The target is an AraC family ligand binding domain-containing protein from Mycobacterium tuberculosis. The site is a stretch of beta strands near its N-terminus, plus a loop near its C-terminus. All structures and binding effects here are model predictions, not experimental findings.

Target sequence: MSENSHHRLATTSLTLPPGARIERHRHPSHQIVYPSAGAVSVTTHAGTWITPVNRAIWIPAGCWHQHKFHGHTQFHGVALDPQRYRGGPATPTVLAVNPLMRELIIACSVSYTHL

Starting binder, a 94-residue minibinder: QEVRDANRNGRVRVTLDADGYALSIDFEPSEATRGRPLRLILESPRLRLELVFVFEAGVIRIDMRNRPRGTYTLRIIDVATNEVLASVEVRAAD

Backbone model:
């Protein structure tokens, strides 16, 4: 199965009930994980990262990870193609999210066009 | 549009709201199925979302607003037993 057939559809927005989790998985894209409501923790082999208020978590491509959701959560997973985006941390990293970044993350989850 | 399926090992109800913006998966487990991992597969020619969720009960919503219109297949599988709890076609119309 080729990654190029789905590269523009990797971004996902979900609403999850309190206490839900997504079991351990990995994917070839980098991912920015941002809860616009509630909170999410990401667990990898190197530890657990939790999104404090106005934070996101960067997950490098290929990194095995699990999500746990705290409270009623609105989850946004923005996917970035490593071949097109070569920057970014090599390890899971907490990112600051100001109001402009918040709107860009949410807009990316809406604007996954195939143009 | 509303799509619904029921299963005897716990109740799974699938709905798509009238505008096609949100696909809701409502799981009401039996005692035997509480907290079991559920494999969710949402699929079209252009999209495959496959994740394993664990939750006791409640609603997972998938935002369909930013996804291509058309017909999707949704399957929900009890991972422990490999039993299909729901298998439905979901039409995201304009």

Initially, binder Val52 and Val54 in strand 4 make backbone hydrogen bonds with target Glu23 and Arg21, while binder Arg61 and Asp63 in strand 5 do likewise with target Thr15 and Ser13. Each design modifies the incumbent, the best sequence so far, and is compared with it. Swaps always refer to the binder.

Leu49Ile + Leu51Tyr, both in strand 4, is predicted to impair binding. Position 49 loses its faint contact with target Thr12, and Tyr51 rests on target Ile22 as leucine did. Binder Asn66 also loses its hydrogen bond to the target's Ser109 backbone. Neither swap can be blamed individually.

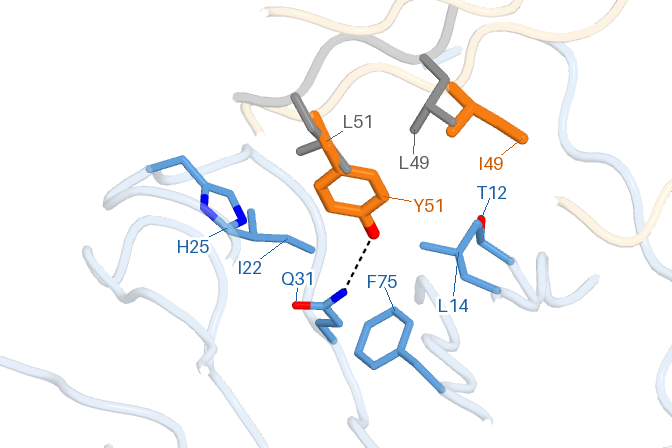
Leu49Ile + Leu51Tyr near target Thr12, Leu14 and Ile22, with old side chains gray, new ones orange and target residues blue. The close-ups each come from a single predicted structure, whose polar contacts are dashed; the text counts only contacts that most of the models share.

Phe53Arg + Arg61Gln is strongly disfavored by the calculation, and the binder cannot be placed reliably. Phe53, in strand 4, lay against target Leu14, Leu16 and Ile22. A charge would plausibly suit that greasy patch poorly, but the swap opposite target Thr15 could also contribute.

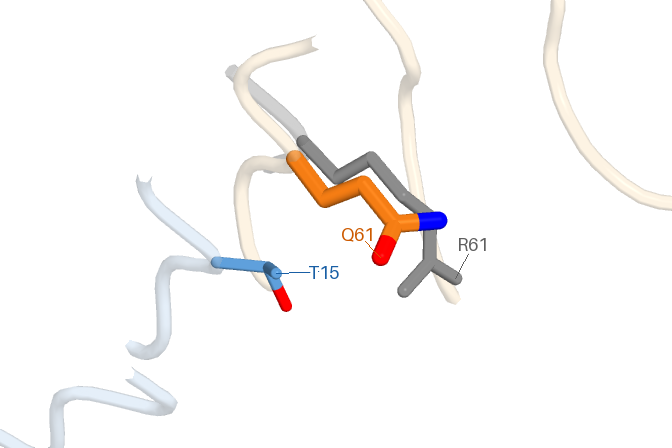
Arg61Gln beside target Thr15, with the variant laid onto the earlier design's pose.

Arg61Lys alone is predicted to diminish binding sharply. Lysine keeps the positive charge, the backbone hydrogen bond and the packing with target Thr15. Binder Asn66 loses contact with target Tyr112, but that hardly explains so large a drop.

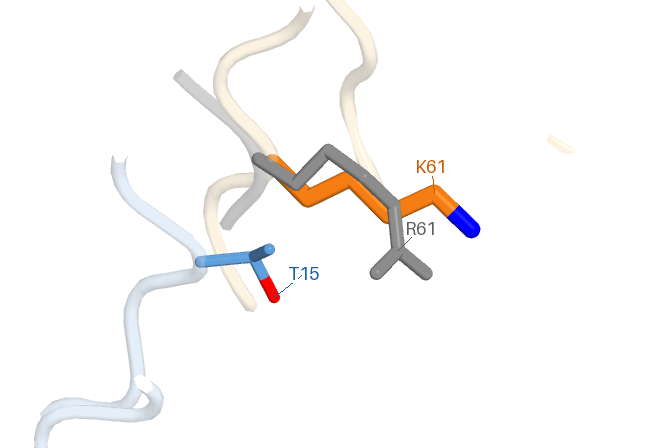
Arg61Lys beside target Thr15.

With Phe55Leu, in the loop after strand 4, the modelled interaction gets stronger. Phenylalanine touched target Pro17 and Ala20, whereas leucine keeps only Ala20. The binder shifts, and its Asn66 lets go of target Ser109 and Tyr112. Perhaps a smaller hydrophobic group seats better, though the contacts show no obvious gain. This becomes the incumbent.

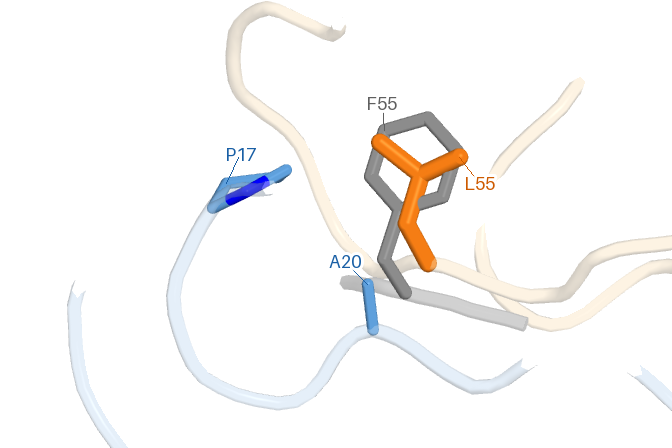
Phe55Leu with target Pro17 and Ala20.

Pro45Ser + Arg61His is predicted to be very harmful, and no dependable binding arrangement emerges. Pro45 had no lasting target contact, while Arg61 paired with target Thr15. Either a loosened loop or the altered strand could be responsible.

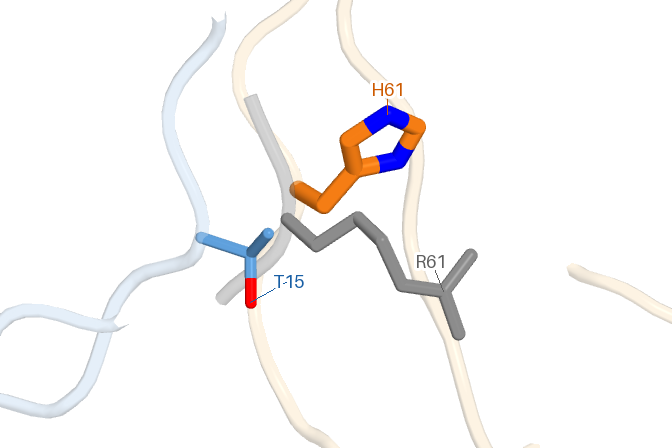
Arg61His beside target Thr15.

The calculation heavily disfavors Arg46Gln + Arg67Met, leaving the binder's position uncertain. Both loop arginines only grazed the target, Arg46 at His114 and Arg67 at Thr11, Thr12, Val110 and Tyr112. The pair removes positive charge, but such light contacts do not explain the result.

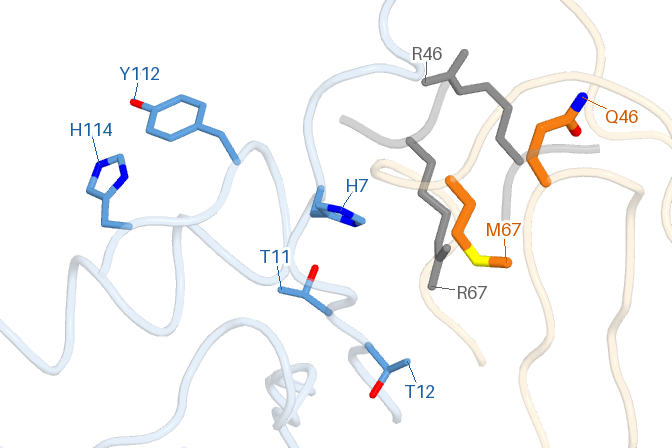
Arg46Gln + Arg67Met near target Thr11, Thr12, Tyr112 and His114.

Arg48Tyr + Val52Trp, both in strand 4, makes the modelled interaction much weaker, with no trustworthy docking. Arg48 lay against target His6, and Val52 paired with target Glu23. Bulky aromatics may crowd this strand, although their separate effects are unknown.

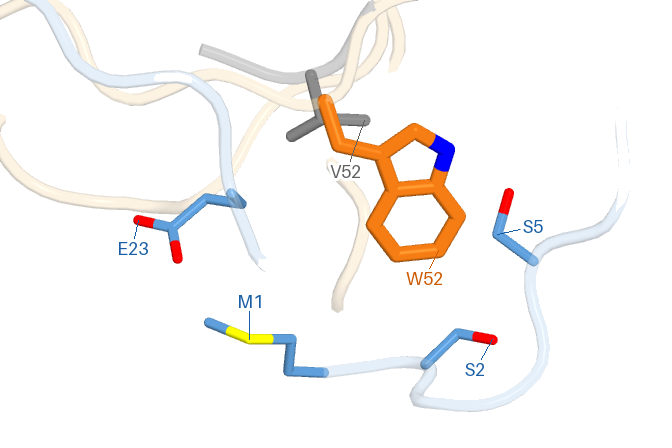
Val52Trp near target Met1, Ser2, Ser5 and Glu23.

Leu23Asp + Glu50Ala is predicted to boost binding. Neither position, in strands 2 and 4 respectively, holds a steady target contact before or after, so the effect is presumably indirect. Binder Glu56 gains a salt bridge to target Arg21, and binder Leu55 reaches target Pro17. Meanwhile, binder Arg48, Phe53 and Asp63 lose packing with target His6, Ile22 and Val110, respectively. Both swaps are carried forward.

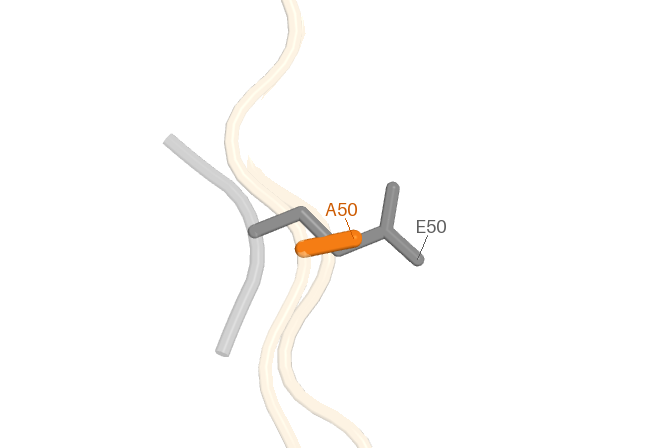
Glu50Ala, with no target residue close enough to be drawn.

Leu55Ser is predicted to be harmful. Serine only brushes target Pro17 and Ala20, which leucine covered. Binder Ile60 picks up Pro17, but the salt bridge from binder Glu56 to target Arg21 disappears. Taken with the phenylalanine result, this suggests that the spot prefers a medium-sized hydrophobic side chain.

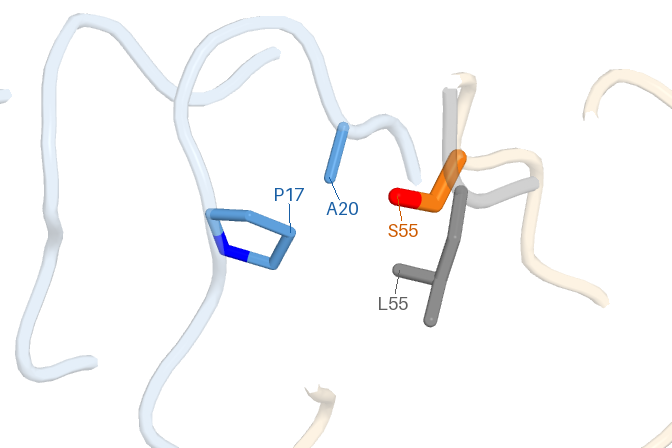
Leu55Ser with target Pro17 and Ala20.

Leu47Asp + Val54Thr, in strand 4, is favored by the calculation. Threonine has roughly valine's shape and keeps the backbone bond and packing with target Arg21, but it hydrogen-bonds to target Glu23, which valine merely touched. The binder shifts, and its Asn66 gains a hydrogen bond to target Ser13. Position 47 stays off the interface. The new hydroxyl is a tempting explanation, but it is not tested alone, and the incumbent takes both swaps.

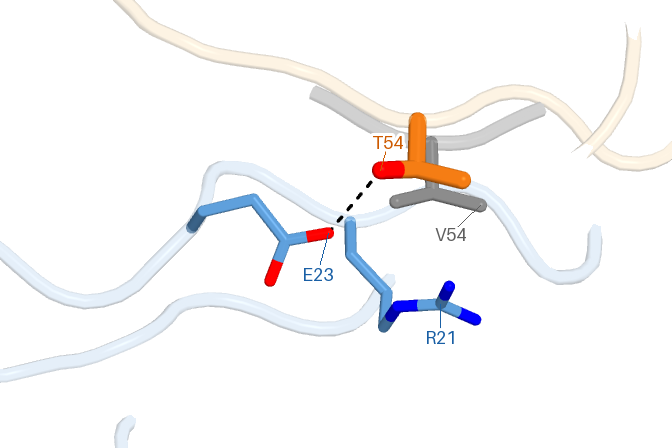
Val54Thr with target Arg21 and Glu23.

Val52His leaves predicted binding about the same. Histidine preserves the backbone bond and packing with target Glu23, and binder Leu51 settles against target Leu14. Backbone pairing does not require valine, which may explain the tolerance. The incumbent keeps Val52.

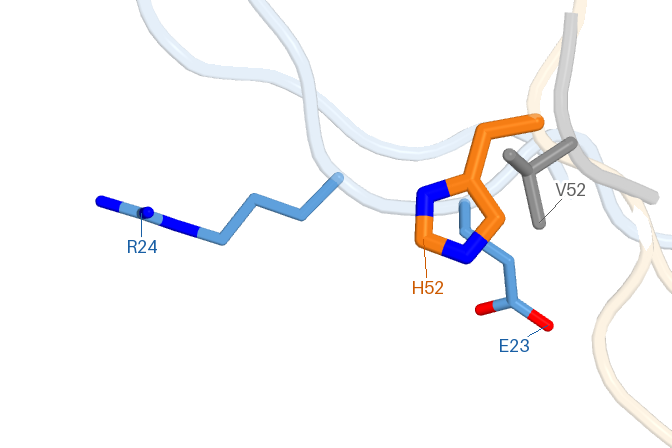
Val52His near target Glu23 and Arg24.

Arg61Leu is predicted to be harmless but brings no gain, so arginine stays. Leucine makes the same backbone bond and packing with target Thr15. Positive charge therefore looks dispensable in this incumbent. Lysine fared badly in the starting binder, so the surrounding sequence may matter.

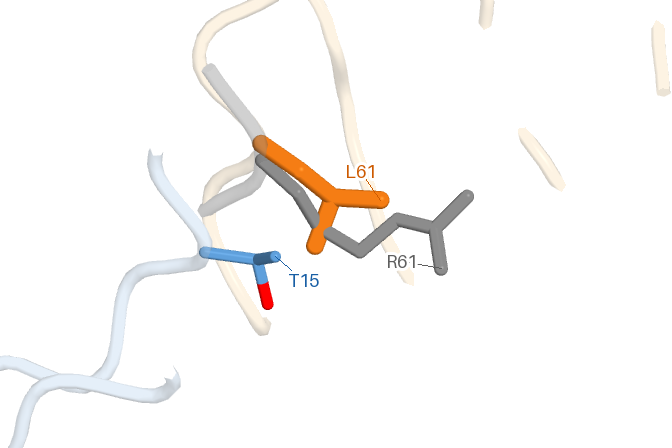
Arg61Leu beside target Thr15.

With Arg65Ala + Asp94Ser, the modelled interaction is essentially unchanged. Neither the loop position nor the C-terminal one engages the target steadily, before or after, which fits the neutral result. The pair is not adopted.

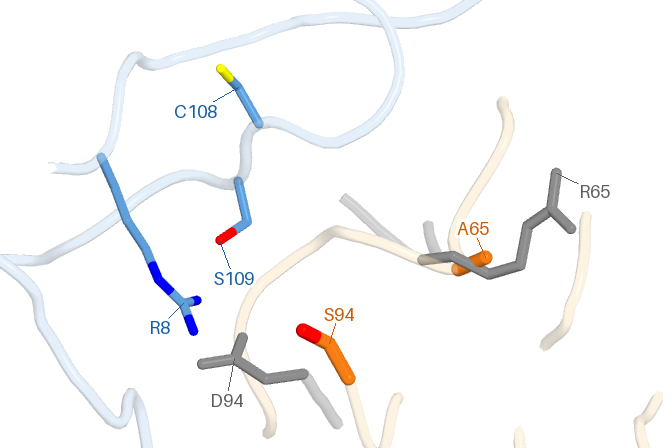
Arg65Ala + Asp94Ser near target Arg8, Cys108 and Ser109.

The calculation is indifferent to Phe53Met + Ile60Leu. Phe53 by now only skims target Arg21, Ile22 and Glu23, whereas methionine rests against Ile22. In strand 5, position 60 trades target Leu16 for Leu14. Binder Glu56 touches target Gly19 but loses its salt bridge to target Arg21. These changes may cancel out, and the incumbent stands.

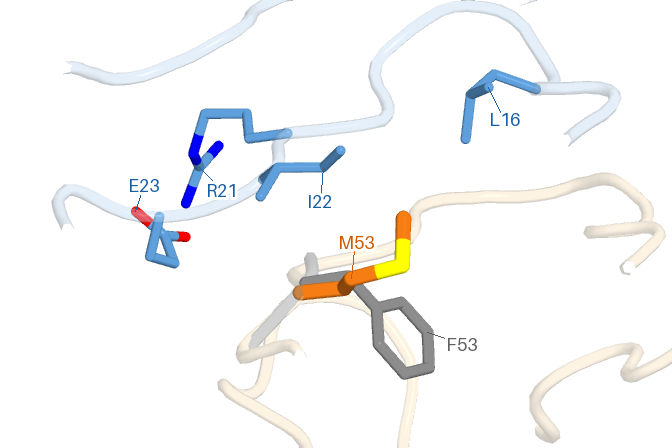
Phe53Met with target Leu16, Arg21, Ile22 and Glu23.

Thr54Asp + Asn66Arg is predicted to diminish binding. Asp54 gives up threonine's bonds to target Arg21 and Glu23 and only grazes target Pro18, possibly because it is repelled by Glu23. Arg66 replaces asparagine's hydrogen bonds to target Thr11, Ser13 and Ser109 with one to the target's Cys108 backbone, and leans on Thr11 and Ser111.

The strand pairing slips too, as binder Val52 switches from target Glu23 to Arg21. Binder Leu49 and Leu55 lose their packing, and a new salt bridge from binder Arg39 to target Glu23 apparently cannot compensate. Either swap could drive this rearrangement.

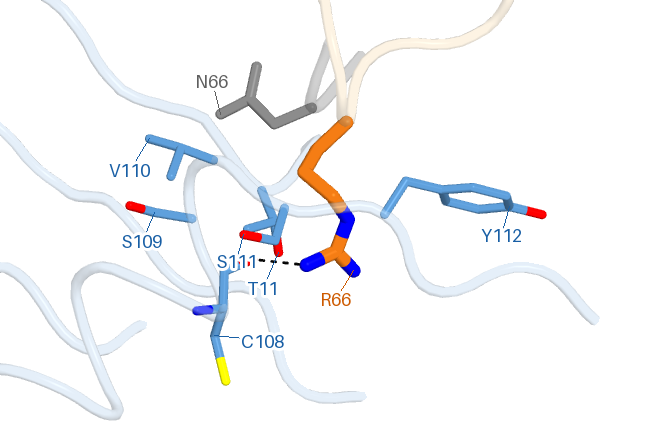
Asn66Arg near target Thr11, Cys108, Ser109 and Ser111, with the old binder laid onto the new pose.

The modelled interaction gets weaker with Leu51Glu. Leucine lightly touched target Leu14 and Ile22. Glutamate lies against Ile22, where placing a carboxylate on a nonpolar surface is probably costly. Binder Asn66 also gains contact with target Val110 but loses its hydrogen bond to target Ser13.

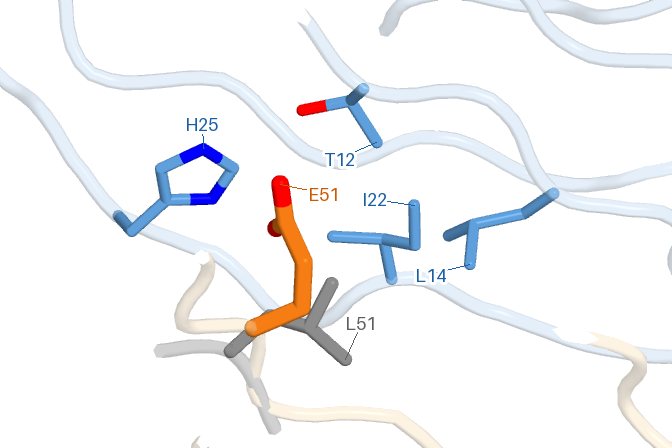
Leu51Glu near target Thr12, Leu14, Ile22 and His25.

Asp94Arg makes little difference to predicted binding. Aspartate had no stable partner, while arginine touches target Val110 and hydrogen-bonds to its backbone. A contact from a potentially mobile chain end may be worth little, and the swap is not kept.

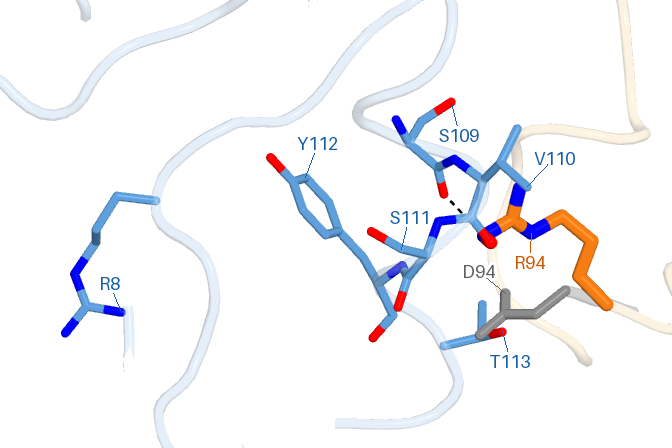
Asp94Arg near target Ser109, Val110 and Ser111.

The best design overall carries Leu23Asp + Leu47Asp + Glu50Ala + Val54Thr + Phe55Leu. It is predicted to bind far better than the starting binder, and its interface is modelled with confidence.

Final sequence: QEVRDANRNGRVRVTLDADGYADSIDFEPSEATRGRPLRLILESPRDRLALVFTLEAGVIRIDMRNRPRGTYTLRIIDVATNEVLASVEVRAAD

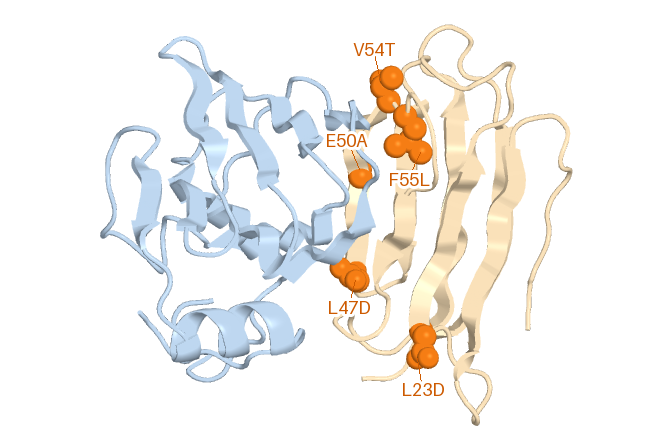
The final complex, with the target pale blue, the binder pale orange and side chains that differ from the start as orange spheres.

For this target, the predictions favor a binder that preserves backbone pairing, with its positions 52 and 54 against target Glu23 and Arg21, and its positions 61 and 63 against target Thr15 and Ser13. Position 52 accepts valine or histidine, and position 61 arginine or leucine. Hydrophobic side chains supply the packing: binder Leu49 on target Thr12, Ile60 on target Leu16, Ile62 on target Leu14, and a medium-sized Leu55 on target Pro17 and Ala20. The favored polar contacts are binder Thr54 with target Glu23, binder Glu56 with target Arg21, and binder Asn66 with target Thr11, Ser13 and Ser109.

In the binder, the predictions argue against glutamate at 51, serine or a return to phenylalanine at 55, and lysine at 61, at least in the starting sequence. Tyrosine at 51, tryptophan at 52, arginine at 53 or 66, aspartate at 54, glutamine or histidine at 61, and removal of the arginines at 46 and 67 also deserve caution, though each is disfavored only as part of a pair.